The target is the ribosome assembly RNA-binding protein YhbY from Gammaproteobacteria.

Target sequence: MNDRQKRHLRGLAHALKPVVMIGNKGLTDTVLAEIDTALAHHELIKVKLSGADKATKQVFLDKITHQHHAVLINIVGHTAILYRPADDPKIILPR

Starting antibody Fv, numbered sequentially along each chain: VH: EVTLKESGPALVKPTQTLTLTCTFSGFSVSSSSFRAGWIRQPPGKALEWLANIGSEDVKTYNPSLKNRLTISKDTSKNQVVLTMTNMDPVDTATYYCARLHRGTFIVWGQGTMVTVSS VL: DIQMTQSPSSLSASVGDRVTITCLASEDVYKGLAWYQQKPGKAPKLLIYAADNLQSGVPSRFSGSGSGTDYTLTISSLQPEDFATYYCQQGFYRDWTFGGGTKVEIK

Backbone model:
Amino acid sequence: MNDRQKRHLRGLAHALKPVVMIGNKGLTDTVLAEIDTALAHHELIKVKLSGADKATKQVFLDKITHQHHAVLINIVGHTAILYRPADDPKIILPR
Amino acid sequence: EVTLKESGPALVKPTQTLTLTCTFSGFSVSSSSFRAGWIRQPPGKALEWLANIGSEDVKTYNPSLKNRLTISKDTSKNQVVLTMTNMDPVDTATYYCARLHRGTFIVWGQGTMVTVSS
Amino acid sequence: DIQMTQSPSSLSASVGDRVTITCLASEDVYKGLAWYQQKPGKAPKLLIYAADNLQSGVPSRFSGSGSGTDYTLTISSLQPEDFATYYCQQGFYRDWTFGGGTKVEIK
Repeated sequence: MNDRQKRHLRGLAHALKPVVMIGNKGLTDTVLAEIDTALAHHELIKVKLSGADKATKQVFLDKITHQHHAVLINIVGHTAILYRPADDPKIILPR
Repeated sequence: EVTLKESGPALVKPTQTLTLTCTFSGFSVSSSSFRAGWIRQPPGKALEWLANIGSEDVKTYNPSLKNRLTISKDTSKNQVVLTMTNMDPVDTATYYCARLHRGTFIVWGQGTMVTVSS
Repeated sequence: DIQMTQSPSSLSASVGDRVTITCLASEDVYKGLAWYQQKPGKAPKLLIYAADNLQSGVPSRFSGSGSGTDYTLTISSLQPEDFATYYCQQGFYRDWTFGGGTKVEIK
């Protein structure tokens, strides 16, 4: 994914609210399934990573991106921006 | 079991418009999970994606052919329709419809051969 | 546009051989890659989806691997029914690009 495409997605993400929260119990199977459903429905989502240290956040994001075949676009504070295109494209990436 | 069948003319003259129909059996084109596409293959050549259509009438076209293609659904007949304008002998190919799921064409029709010749 | 480069374009092999086909994407496709088998006069058939997942009903001698830009289809022990043309296809970017194909022929 090129820099123009990433900038476009970051711009679209600015107005979004987190749709999934990773709480004190961490990245459970229920939370992973919730993230998959949100990606399938929205393509571009925010996930809040409250209460985890930097190393733990990295482990969580690595698992999410590998398991769900999603792209980490950005991290802003305690919020990760994730993208996975759908077959019915709602977001058109610039060329 | 989901099956797809392409239909349309076997012979088209240059400059004419091609209309192809894909009939779905065992799955509704009105389903919220419905997604389909068209792919063509010139004789002895590679597969080329043409267009996709989704459940909310979201349409995507191959950019090199976008000005010549129109994809639509006919929900009353459970069909997907492809129209391709200004046909040329280089467009001679077998045309397939296929069911799309998560970026993959999971079920294919048998294909229909279209020859473009004077 | 995402370009998919398959290699080799053709190969000759014997029954029992291990066959490896490579697909290179022009940029990362994030494992959004499928493999299809096509026999002469027939429609393509899905073998592998999401780079390394075997489609139901496909023999276990077929496997997929890879990530990023580099993907591989392997046939562990070639059978007579495996002589066909094989295509990769990326499904991450919404231009659904196919590779040029690899024809596997009897030696």

Every structure and binding outcome here is predicted rather than measured.

## Variant 1

Heavy R35 forms a salt bridge with target D88, and light F92 rests against target V71, Y83 and P85. With heavy R35Y + light F92T, is the binder predicted to become less sticky?

Yes, far less sticky than the starting design, our first reference. No reliable binding arrangement emerges. Losing either the charge pair or the aromatic contact could be responsible.

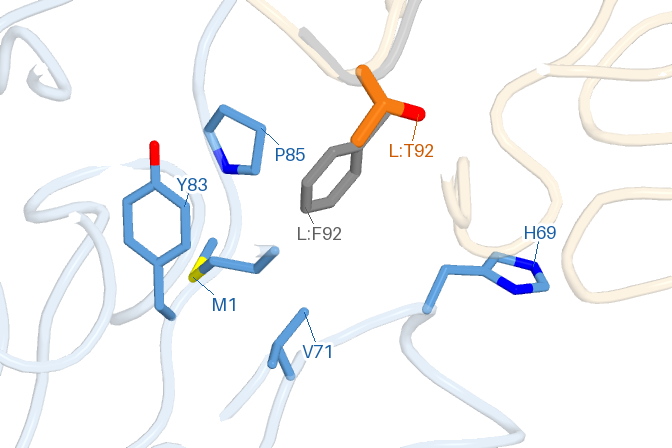
Light F92T overlaid on the reference pose (old side chain gray, new orange), with target M1, V71, Y83 and P85 in blue. Throughout, dashed lines are the polar contacts of just the one model drawn; some don't hold up in repeat predictions, and the text doesn't count them.

## Variant 2

Heavy G54 grazes target D88, and light E27 hydrogen-bonds to the target M1 backbone. What happens to binding with heavy G54K + light E27S?

Predicted binding falls sharply, with no convincing complex. Lysine may not fit where glycine sat, although the light-chain change could also contribute.

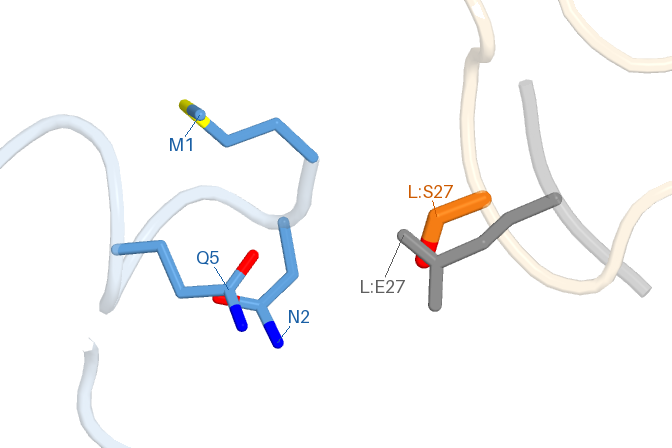
Light E27S beside target M1, N2 and Q5.

## Variant 3

Heavy R35Y + light K31Q + light F92L alters the partners of target D88, H69 and the V71 patch, respectively. Does the modelled binder attach better?

No, it attaches far less well and has no dependable placement. Heavy R35 and light F92 again change together, so their contributions remain entangled.

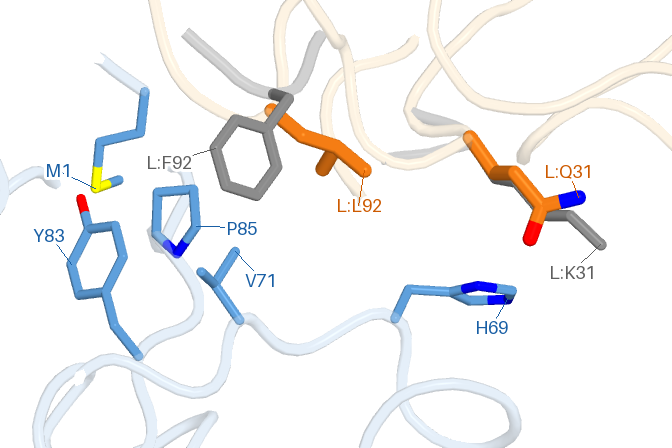
Light F92L and K31Q overlaid on the reference pose, near target H69, V71 and Y83.

## Variant 4

Heavy L100 touches target D87, light Y30 meets target M1 and V71, and light K31 lies against target H69. Does heavy L100I + light Y30L + light K31E raise predicted affinity?

No, it greatly reduces it, leaving the docking uncertain. Altered branching, a lost ring and a reversed charge are all possible causes.

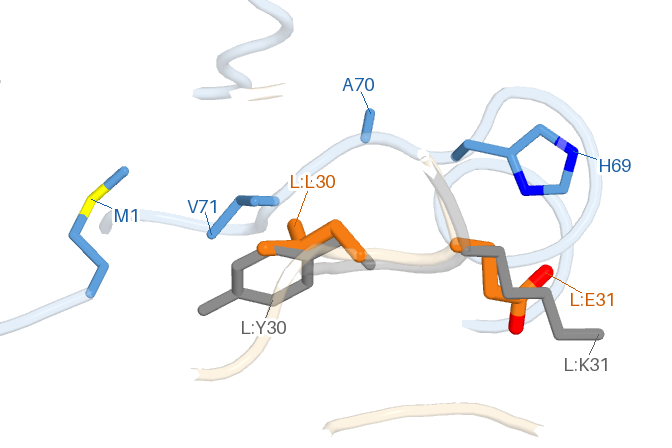
Light Y30L and K31E overlaid on the reference pose, near target M1, H69 and V71.

## Variant 5

Light Y93 contacts target M1 and L93. Light R94 pairs with target E43 and bonds to the target backbone at A86 and I91. Does light Y93W + R94A make the modelled binder less sticky?

No, it is about equally sticky, and the reference stands. Tryptophan leans on target M1, while alanine only brushes target P89. The arginine's bonds seem dispensable, perhaps offset by a new salt bridge from heavy E56 to target K90.

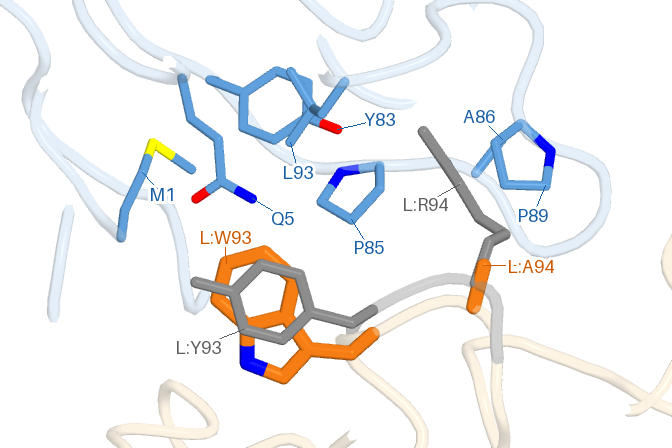
Light R94A and Y93W with target M1, P85, P89 and L93.

## Variant 6

Heavy G54 sits at the edge of target D88, and light F92 covers the target's V71 patch. What happens to binding with heavy G54Y + light F92L?

It is predicted to drop steeply, with no trustworthy pose. Crowding at the glycine site or loss of the phenyl ring could explain this.

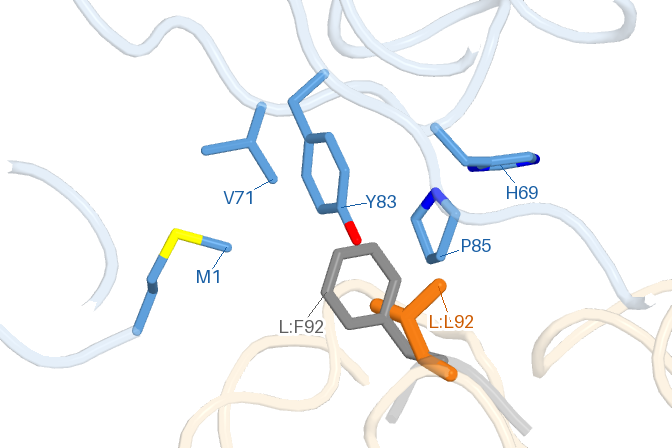
Light F92L overlaid on the reference pose, near target V71, Y83 and P85.

## Variant 7

Light Y30 bonds to the target M1 backbone, and light R94 pairs with target E43. After light Y30F + R94K, is the binder expected to attach better?

No, about as before, so neither change is kept. Phenylalanine loses the hydrogen bond but still touches target V71, and lysine pairs with target D87. The tyrosine hydroxyl appears unnecessary.

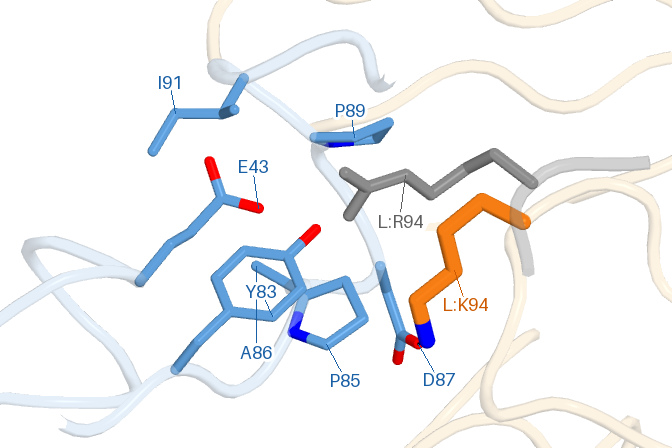
Light R94K with target E43, P85, D87 and P89.

## Variant 8

Heavy G103 bonds through its backbone to target D87, while light R94 reaches target E43 and the loop around P89. Does heavy G103R + light R94E bring a gain in affinity?

Yes, predicted affinity improves greatly, and this becomes the reference. Heavy R103 keeps the backbone bond, lies along target P85, A86 and D87, and bonds to the A86 backbone. Light E94 touches only target P89. The added loop contacts plausibly help, as may heavy R102 moving away from like-charged target R84, but neither change is tested alone.

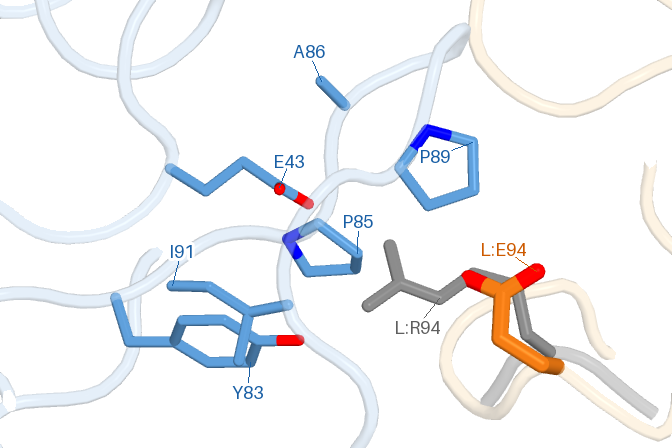
Light R94E with target E43, P85, A86 and P89.

## Variant 9

Heavy R103 lines the target loop, light E27 now lacks a steady partner, and light Y30 meets target M1 and V71. With heavy R103H + light E27Y + light Y30N, is the binder predicted to be less sticky?

Yes, less sticky. Histidine retains target P85 and D87 but loses A86, tyrosine reaches target N2 and R95, and asparagine preserves its predecessor's contacts. The additions may not repay losses at target A86 and H69.

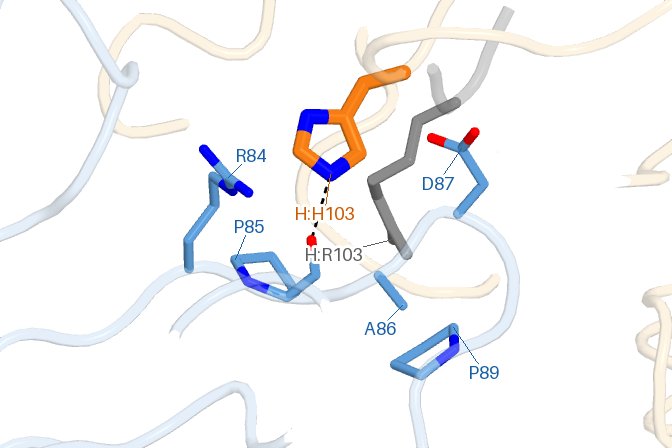
Heavy R103H beside target P85, A86 and D87.

## Variant 10

Light Y30 and F92 both touch target M1 and V71, and the latter also covers target Y83 and P85. What happens to binding with light Y30P + F92N?

Computed binding goes far down, and no clear pose remains. Removing two rings probably strips nonpolar contact, and proline may distort the binder's loop.

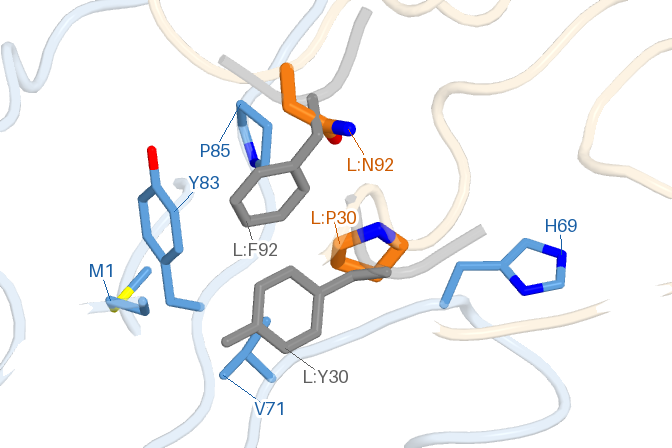
Light F92N and Y30P overlaid on the reference pose, near target M1, V71 and Y83.

## Variant 11

Heavy H101 scarcely reaches target D87, and light G91 has no stable target contact. After heavy H101E + light G91Y, does the modelled binder attach better?

Yes, it attaches better and becomes the reference. Neither new residue steadily touches the target, and heavy R102 and R103 lose backbone bonds to target D87. The contacts do not explain this gain.

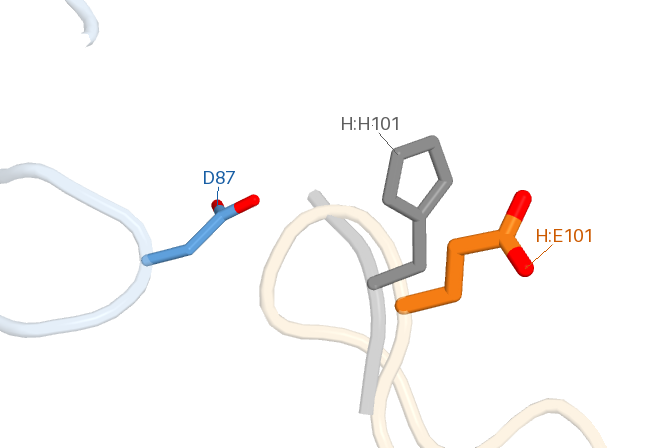
Heavy H101E with target D87.

## Variant 12

Heavy F34 has no lasting target contact, while heavy V58 touches target D88, P89 and K90. Does heavy F34M + V58F improve affinity?

No, predicted affinity is essentially unchanged, and the reference stays. Heavy F58 still meets target D88 and P89, methionine makes no steady contact, and heavy E56 loses its bridge to target K90. The extra bulk seems merely tolerated.

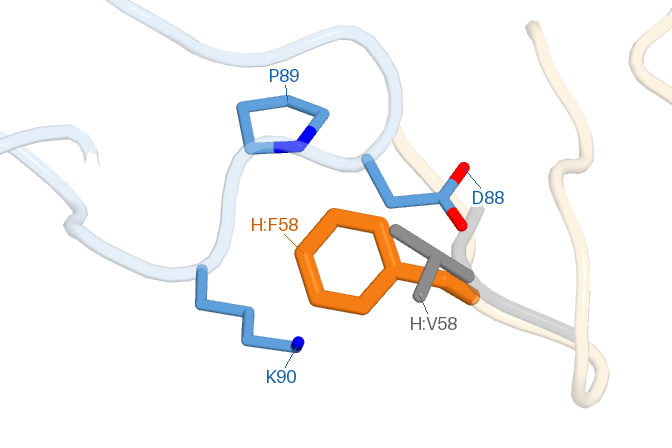
Heavy V58F with target D88, P89 and K90.

## Variant 13

Heavy R35 pairs with target D88, and light A50 skims target H69. Does heavy R35E + light A50I leave the binder less sticky?

Yes, far less in the prediction, which finds no reliable complex. Glutamate probably repels target D87 and D88, though the larger isoleucine may also matter.

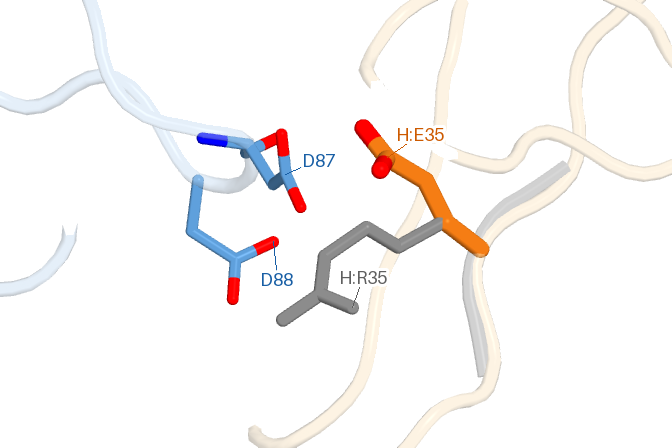
Heavy R35E overlaid on the reference pose, near target D87 and D88.

## Variant 14

Heavy R35H + light Y30F changes the salt-bridge partner of target D88 and a hydrogen-bond partner of target M1. What happens to binding?

It is predicted to fall a long way. Histidine hydrogen-bonds to target D88 without a salt bridge, and phenylalanine touches target M1 and V71. Since light Y30F is tolerated in variant 7, the lost positive charge is the likelier cause.

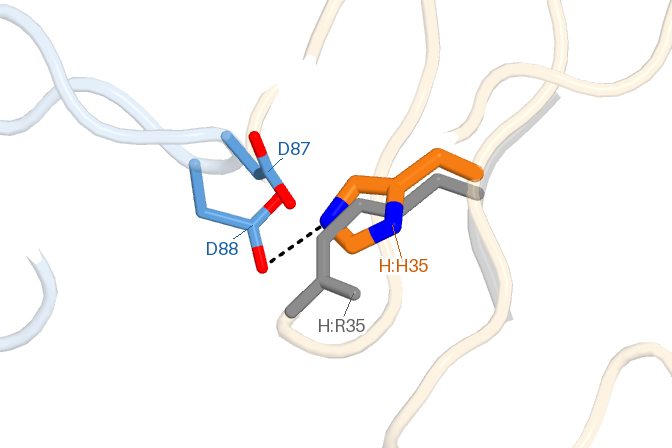
Heavy R35H beside target D87 and D88.

## Variant 15

Heavy G54 and light E27 make only glancing contact with target D88 and M1, respectively. After heavy G54N + light E27T, is the binder expected to attach better?

No, it attaches less well. Threonine still grazes target M1. Asparagine gains a hydrogen bond to target D88, but heavy S55 loses its own bonds there. Glycine may let that neighbouring serine sit properly.

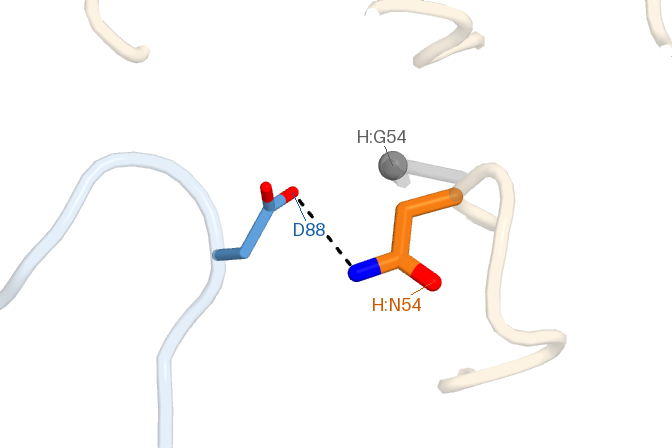
Heavy G54N beside target D88.

## Variant 16

Heavy S55 bonds to target D88, light A50 brushes target H69, and light F92 covers target M1, V71, Y83 and P85. Does heavy S55G + light A50K + light F92I increase affinity?

No, computed affinity is much lower, and the binder shifts position. Glycine hardly reaches target D88, while lysine and isoleucine both settle against target H69. Losing the serine's bonds and the aromatic contact probably loosens two anchors at once.

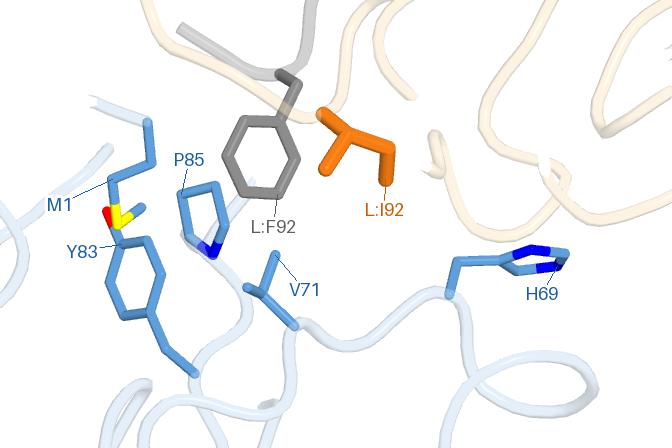
Light F92I with target H69, V71, Y83 and P85.

## Variant 17

Heavy L100 now has no steady partner, light K31 rests on target H69, and light Y93 contacts target M1 and L93. With heavy L100R + light K31T + light Y93F, does the binder become less sticky?

No, it is predicted to be stickier and becomes the reference. Arginine forms a salt bridge with target D88 and bonds to the D87 backbone. Threonine hydrogen-bonds to target H69, and phenylalanine lies against target M1 and L93. More positive charge at the acidic loop is a plausible reason, though the three changes are not separated.

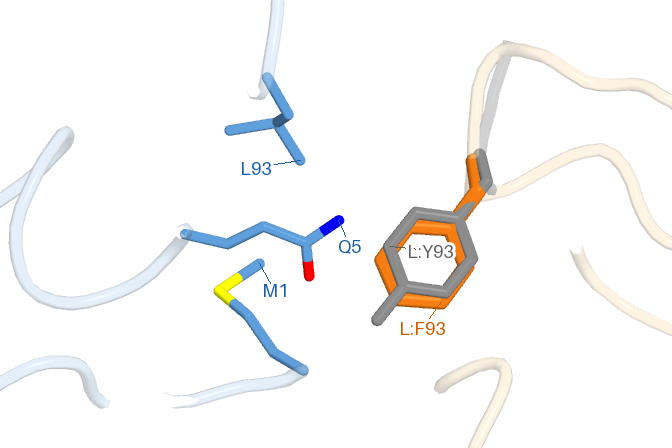
Light Y93F with target M1, Q5 and L93.

## What the predictions favor

Variant 17 is the best overall, with far better predicted binding than the start. It carries heavy L100R + H101E + G103R and light K31T + G91Y + Y93F + R94E.

Final sequence: VH: EVTLKESGPALVKPTQTLTLTCTFSGFSVSSSSFRAGWIRQPPGKALEWLANIGSEDVKTYNPSLKNRLTISKDTSKNQVVLTMTNMDPVDTATYYCARRERRTFIVWGQGTMVTVSS VL: DIQMTQSPSSLSASVGDRVTITCLASEDVYTGLAWYQQKPGKAPKLLIYAADNLQSGVPSRFSGSGSGTDYTLTISSLQPEDFATYYCQQYFFEDWTFGGGTKVEIK

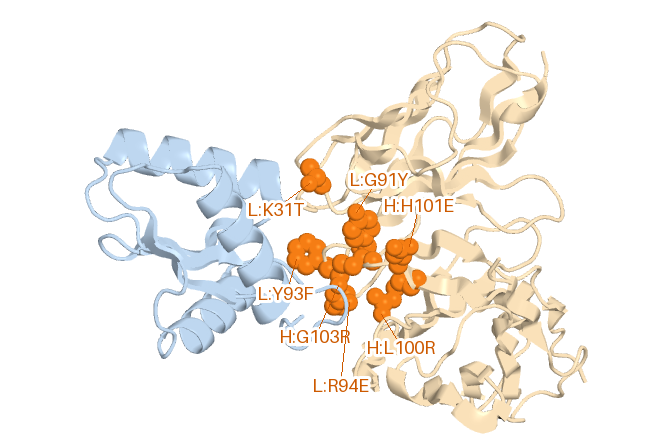
The final complex, with the target pale blue, the binder pale orange and side chains that differ from the start as orange spheres.

The predictions favor positive charge and hydrogen bonding around target D87 and D88, supplied by arginines at heavy 35, 100, 102 and 103 and serine at heavy 55. They also favor aromatic rings at light 30, 92 and 93 over the largely nonpolar target residues M1, V71, Y83, P85 and L93. At the margins, light T31 bonds to target H69 and heavy E56 pairs with target K90. Light 94 accepts varied side chains, and heavy 58 takes valine or phenylalanine. Heavy E101 and light Y91 arrive together with a gain that direct contacts leave unexplained.

The changes to avoid are replacing heavy R35, enlarging heavy G54, disturbing the bonds of heavy S55, and removing the ring at light 30 or 92. Every variant that replaces these side chains in such ways has weaker predicted binding, though each also carries other changes.